# Side-chain substitutions in a minibinder against *Malassezia* 4a-hydroxytetrahydrobiopterin dehydratase

Target sequence: MLLRLRSGWTLAPQPPADDRVQDTLPDALHKVYRFKNFRTAAAFVQQIGNESETQKHHPAILLEWGSVAVWWWSHALEGLHENDYIMAARTDKLAEHAEGYTP

Starting minibinder: GYDIFVFPLPFDPDDPSPFRIIFRSPDPDGEPANFRVNVERYYDPDDGRYYYDFEFEFDPDADFDDPGFNPRLMIFWKDFPFDDLDDDG

This is the structural model for those sequences.
Amino acid sequence: MLLRLRSGWTLAPQPPADDRVQDTLPDALHKVYRFKNFRTAAAFVQQIGNESETQKHHPAILLEWGSVAVWWWSHALEGLHENDYIMAARTDKLAEHAEGYTP
Amino acid sequence: GYDIFVFPLPFDPDDPSPFRIIFRSPDPDGEPANFRVNVERYYDPDDGRYYYDFEFEFDPDADFDDPGFNPRLMIFWKDFPFDDLDDDG
Repeated sequence: MLLRLRSGWTLAPQPPADDRVQDTLPDALHKVYRFKNFRTAAAFVQQIGNESETQKHHPAILLEWGSVAVWWWSHALEGLHENDYIMAARTDKLAEHAEGYTP
Repeated sequence: GYDIFVFPLPFDPDDPSPFRIIFRSPDPDGEPANFRVNVERYYDPDDGRYYYDFEFEFDPDADFDDPGFNPRLMIFWKDFPFDDLDDDG
């Protein structure tokens, strides 16, 4: 029942960790969260990092002024697994309580 | 491509971190990130978990209202040092 996601999630290619490594990457769950400023966006990134440490499941993140984009996928499977949807839902829950979040 | 920052966490012999955070500027023009990132990892004995504290230091002339000021940073978590040592797998 906790697999429901808020709006804004899409399937998008995983971001490359290195420009030269892979031309075609599998899909990841992708969402962009908007924030009032850089400091609140960065604080959200720290919360995601802490949750990732606890869950041993790591995203890619693009931090910009007022914006946090996240990608969730399962590295061992090079694709999506139930844990990716769980982490997406956990990320939504973090955002809902994050200071400065502007849905 | 992008500039890639490998930001190793401070070594602690009592708790060697298995992860490193890679910071990457998305700007290929040789302009570095408009800020520096210092990362501290600490242990909270009350809940038994590790936490990150990201400290962003901007140039004194940074103006967050300037449309030309666009701090951007890609962040990846990767295993370390196991990732460096495990070329077999």

All structures and binding outcomes described here come from computational prediction rather than measurement.

## Design 1: F19A, D53Y, F56R, R72E

Predicted affinity after F19A, D53Y, F56R and R72E stands below that of the starting binder, which remains the reference, the best design so far. No reliable pose emerges. Binder F56 had packed against target F38, A42 and L63, and binder R72 had formed a salt bridge with target E64. Putting charge on that hydrophobic patch and facing E64 with another acid are both plausible causes.

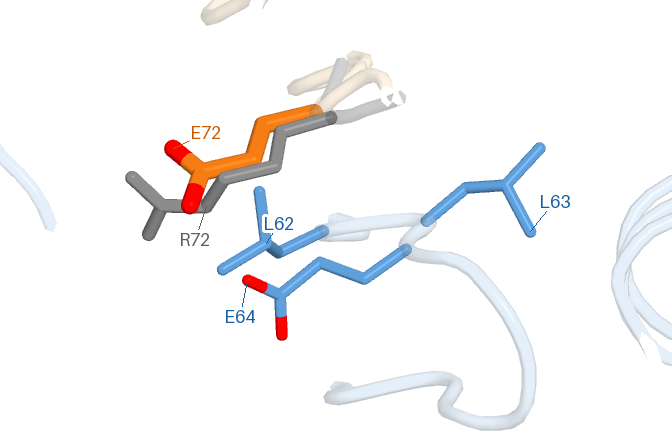
R72E beside target L62, L63 and E64, with the old side chain gray, the new one orange and target residues blue. Here and below, any dashes link polar atoms that lie close in one sampled model; the text counts only contacts that most of the models share.

## Design 2: R49L, Y51Q, Y52S, M74H

Relative to the reference, R49L, Y51Q, Y52S and M74H leave the predicted association about the same, and they are not kept. Binder Y52 had hydrogen-bonded to target N50 and E53, whereas serine only rests against E53. Histidine at binder position 74 retains just target L62 from methionine's broader contacts. The pose shifts, and new contacts, including binder F7 with target A17, may offset these losses.

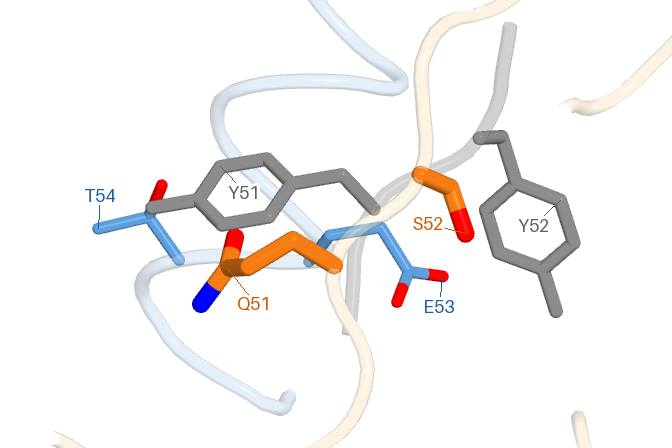
Y52S and Y51Q near target E53 and T54, with the old binder overlaid on the new pose.

## Design 3: R24V, Y52L, R72E, M74L

The predicted effect of R24V, Y52L, R72E and M74L is reduced target engagement, with no dependable pose, so the reference stays. Valine cannot reproduce the hydrogen bond from binder R24 to the backbone of target P16, and leucine lacks the hydroxyl of binder Y52. R72E again replaces a salt bridge with likely repulsion, making it a suspect shared with design 1.

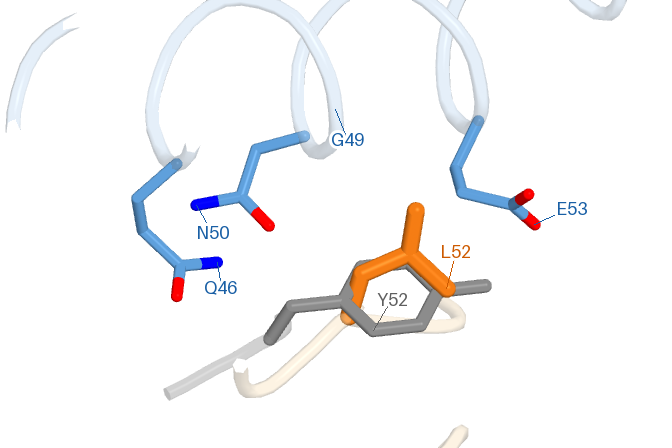
Y52L with target Q46, G49, N50 and E53.

## Design 4: I4A, F35I, D53N, W77S

Computed affinity after I4A, F35I, D53N and W77S falls below that of the reference, and the binder finds no convincing pose. Of the replaced residues, only W77 had substantial target contacts, lying against G49, H58, P59 and I61. Serine is probably too small to cover that surface, though the other substitutions could also disturb the binder's fold. None is kept.

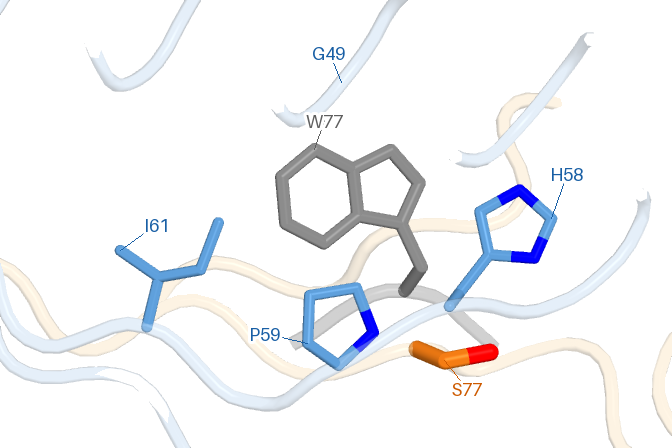
W77S with target G49, H58, P59 and I61.

## Design 5: F19S, R49S, P71W, M74W

Compared with the reference, F19S, R49S, P71W and M74W make little difference to the modelled association and are set aside. In a shifted pose, binder W74 keeps methionine's packing against target P15, L62 and W71, suggesting room for a large ring. Binder positions 19 and 71 lose their packing on target H58 and F38, respectively, while binder L73 gains packing on target L63.

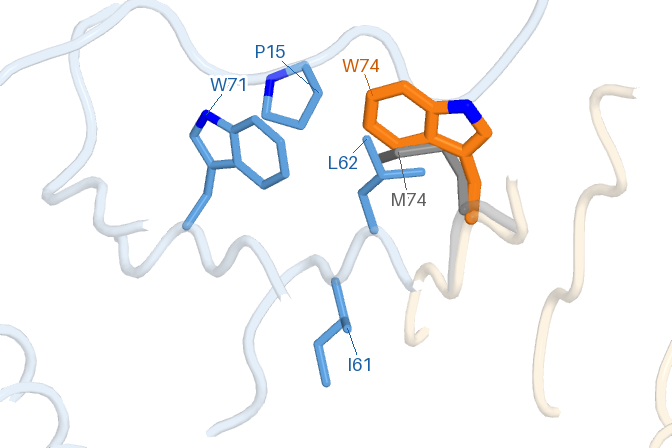
M74W among target P15, I61, L62 and W71.

## Design 6: P8R, F64I, L73V, F82A

With P8R, F64I, L73V and F82A, predicted target engagement improves greatly, and this design becomes the reference. The pose shifts and brings in the binder's first strand: R8 makes a backbone hydrogen bond to target Q46, F5 packs on target A42, and F7 packs on target V45 and Q46. Proline lacks an amide hydrogen, so removing it may help this strand engage.

Binder loop residue 64, formerly against target W65, now packs on F38 and R39 and makes a backbone hydrogen bond to W65. Binder V73 preserves the backbone pairing with target L63, and A82 has no stable contact. Binder Y51 and Y52 give up their contacts with target N50. The gain cannot be assigned to any one substitution.

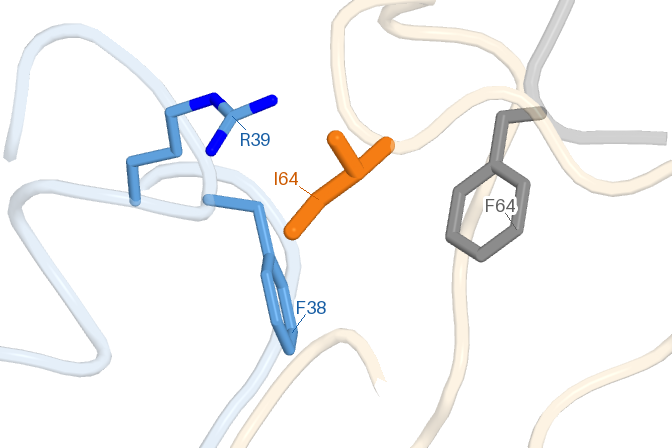
F64I beside target F38 and R39, with the old binder overlaid on the new pose.

## Design 7: F5I, F76W, D79H, D84T

Predicted affinity after F5I, F76W, D79H and D84T is lower than the reference's, so they are dropped. Binder F5 had spanned target F38, A42 and L63, but isoleucine reaches F38 and R39 instead. Binder W76 loses phenylalanine's contacts with target P15 and P16, and H79 only grazes target H75. Poorer hydrophobic packing may account for the decline.

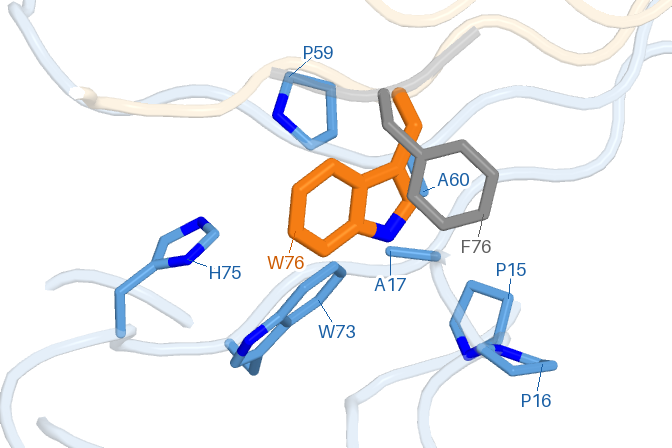
F76W with target P15, P16, A17, A60 and W73.

## Design 8: F58Y, D79N

Relative to the reference, F58Y and D79N weaken the predicted association and are not retained. The added hydroxyl lets binder strand residue 58 hydrogen-bond to target R39. In the binder's loop, however, N79 loses aspartate's packing and backbone hydrogen bond with target H75. A new hydrogen bond need not bring a net gain, since polar groups must shed water to form it.

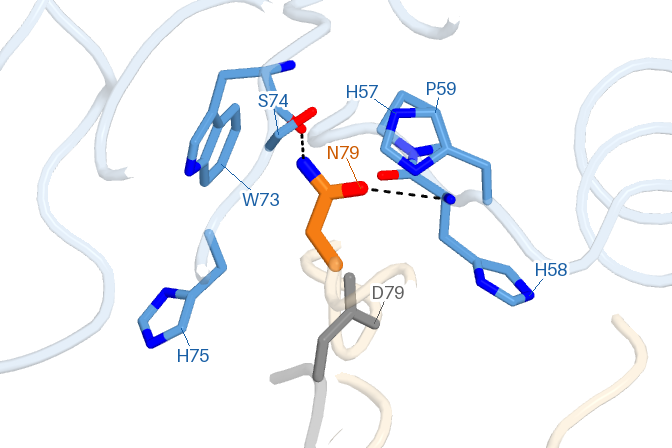
D79N near target H57, H58, W73, S74 and H75.

## Design 9: L9A, F58H, D65E, V73R

L9A, F58H, D65E and V73R sharply reduce predicted engagement, leaving no credible pose, and the reference holds. Binder L9 had packed on target G49, and binder D65 had formed a salt bridge with target R39. V73R puts a long, charged side chain where the binder's strand pairs with target L63, near F38. That mismatch is a plausible contributor.

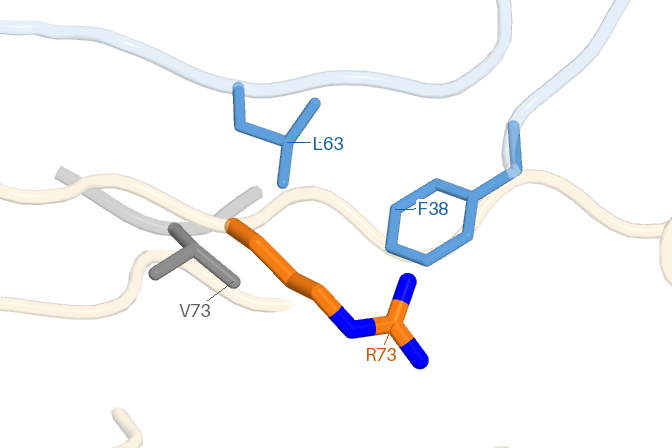
V73R beside target F38 and L63.

## Design 10: V73A, D86Q

Modelled affinity after V73A and D86Q stands far below that of the reference, which is retained. Binder A73 still pairs with the backbone of target L63, and position 86 has no stable contact before or after, so the contacts do not explain the drop. Alanine favors strands less than valine does and may support this pairing poorly, but D86Q cannot be excluded.

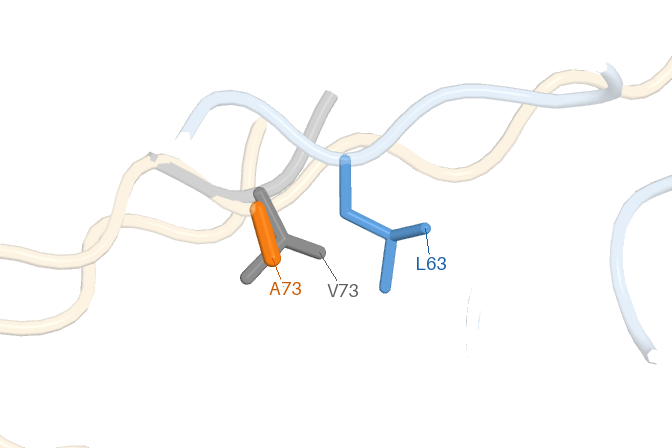
V73A beside target L63.

## Design 11: F5M, R8L, P26R, R72H

Against the reference, F5M, R8L, P26R and R72H loosen the predicted association and are discarded. The pose shifts, with binder M5 leaving the target's hydrophobic patch for A17. Binder L8 loses the bond to target Q46, and R26 loses proline's packing on target L62. Binder H72 hydrogen-bonds to target E64 but forms no salt bridge. Contacts with target N50 return, apparently without making up for the displaced first strand.

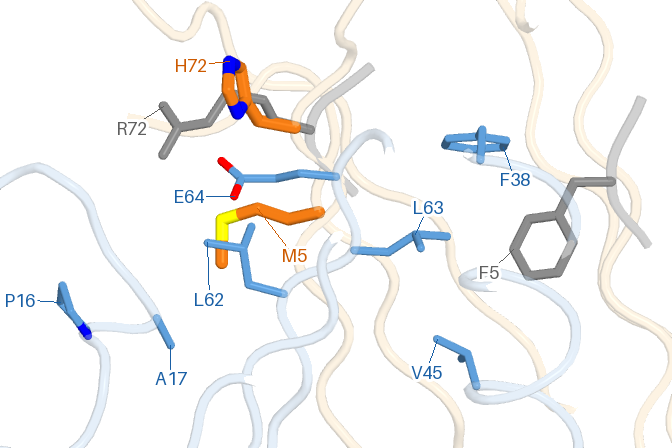
R72H and F5M with target A17, F38, L63 and E64.

## Design 12: K78G, P81G

The computed effect of K78G and P81G is reduced engagement, so the reference is unchanged. Binder K78 had only brushed target H75, and P81 had no lasting contact. The contacts explain little here, but glycines may make this strand end and loop more flexible and costlier to order.

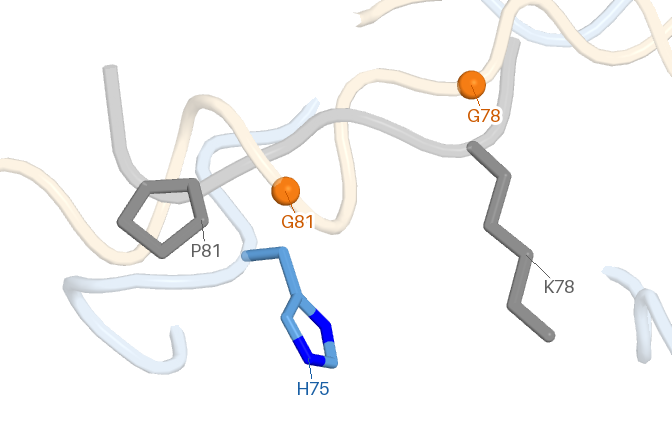
K78G and P81G with target H75.

## Design 13: D79N, D86Y

Predicted affinity after D79N and D86Y stands above that of the reference, and this design takes its place. Neither new loop residue contacts the target consistently, and binder I64 loses its hydrogen bond to target W65, so the contacts do not account for the gain. D79N also appeared in design 8, which suggests that its partner substitution matters. Removing negative charge from the binder's acidic tail might help.

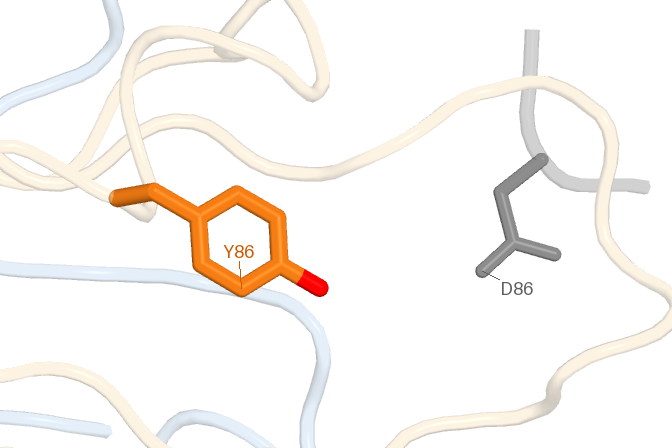
D86Y, with the old binder overlaid on the new pose and no target residue close enough to draw.

## Design 14: D3F, R8F

Relative to the new reference, D3F and R8F greatly weaken the predicted association and are not kept. Binder position 3 trades a salt bridge with target R39 for packing on A42. Binder F8 loses the backbone bond to target Q46, and neighboring L9 leaves target G49. Added hydrophobic surface seems a poor substitute for these polar anchors.

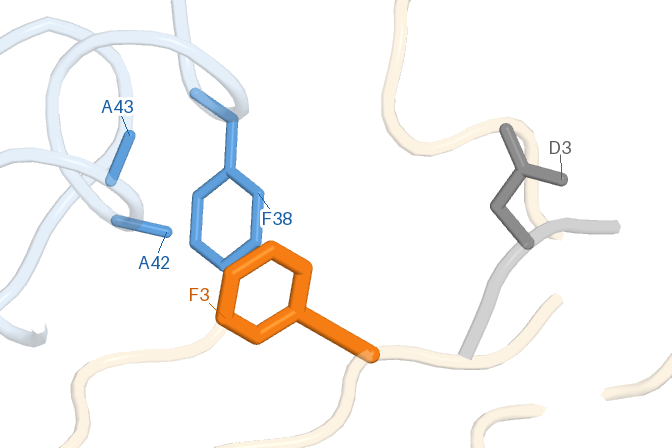
D3F near target F38, A42 and A43.

## Design 15: S17E, N70A, M74F, F76Y

With S17E, N70A, M74F and F76Y, predicted engagement improves, making this design the reference. Binder F74 keeps target P15 and L62 and exchanges W71 for A60 and I61. On the same strand, Y76 keeps target A17 and W73 and exchanges A60 for P16. Binder residue 70 moves from target E64 to W65, while E17 makes no stable contact. The rings may fit the target's strand and proline-rich loop better, although no design isolates them.

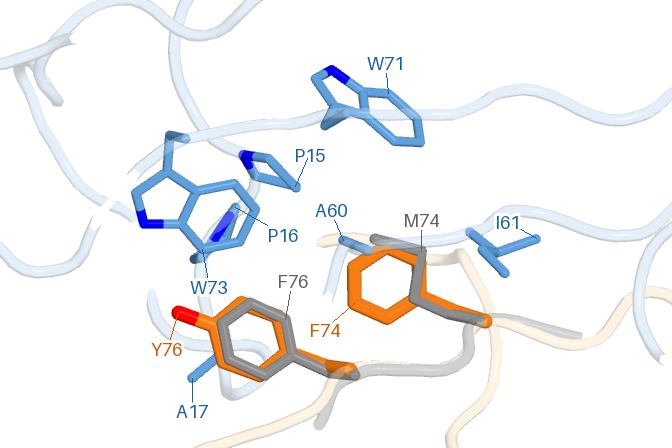
F76Y and M74F with target P15, P16, A17, A60, I61 and W73.

## Design 16: F19L, D65E

Expected affinity after F19L and D65E stands below that of the reference, so neither is kept. The longer binder E65 retains the salt bridge with target R39 and adds hydrogen bonds to F38, R39 and W65. However, binder L19 loses phenylalanine's packing on target E53, the pose shifts, and binder F7 and L9 leave target G49. Local gains may come at the expense of the first strand's fit.

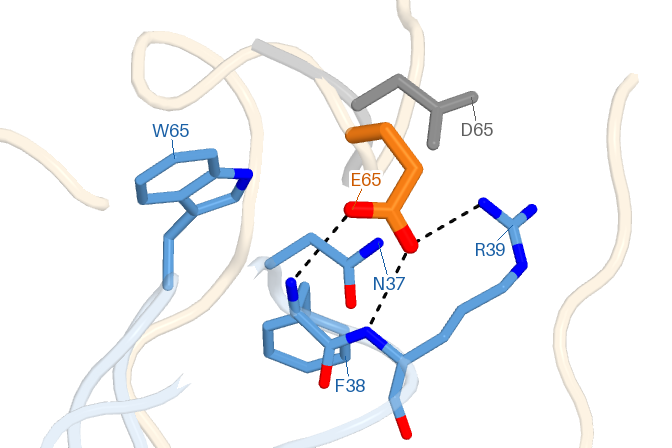
D65E with target N37, F38, R39 and W65.

## The final design

Design 15 is the best overall, with a confidently modelled interface and far stronger predicted binding than the start. It carries the substitutions of designs 6, 13 and 15.

Final sequence: GYDIFVFRLPFDPDDPEPFRIIFRSPDPDGEPANFRVNVERYYDPDDGRYYYDFEFEFDPDADIDDPGFAPRVFIYWKNFPADDLYDDG

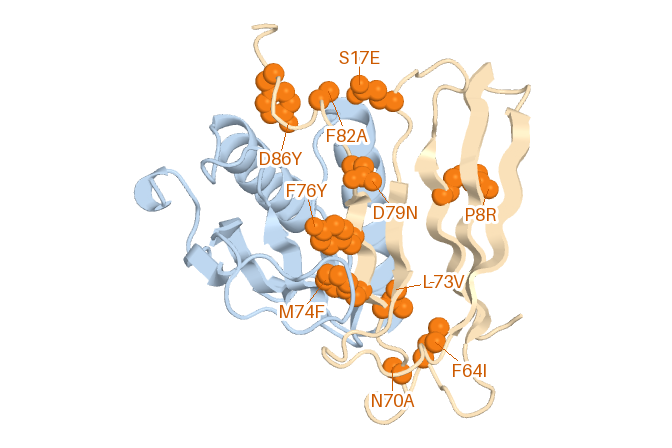
The final complex, with the target pale blue, the binder pale orange and side chains that differ from the start shown as orange spheres.

## What the target asks of a binder

The predictions favor a binder strand whose backbone pairs with target L63 and I61, here through V73 and I75. Aromatic side chains suit the binder positions alongside: F74 and Y76 cover the target's strand and P15–A17 loop, and W77 lies on target G49, H58, P59 and I61.

They also favor hydrophobic cover along the target helix from F38 to G49, supplied by binder F5, F7, L9 and I64, with the backbone of R8 bonded to target Q46. Complementary charges complete the interface, with binder R72 opposite target E64 and binder D65 opposite target R39.

Changes to avoid, mostly inferred from combined substitutions, are an acid at binder position 72, alanine or arginine at 73, a small residue at 77, glycines at 78 and 81, and replacements of F5 or R8 that unseat the first strand.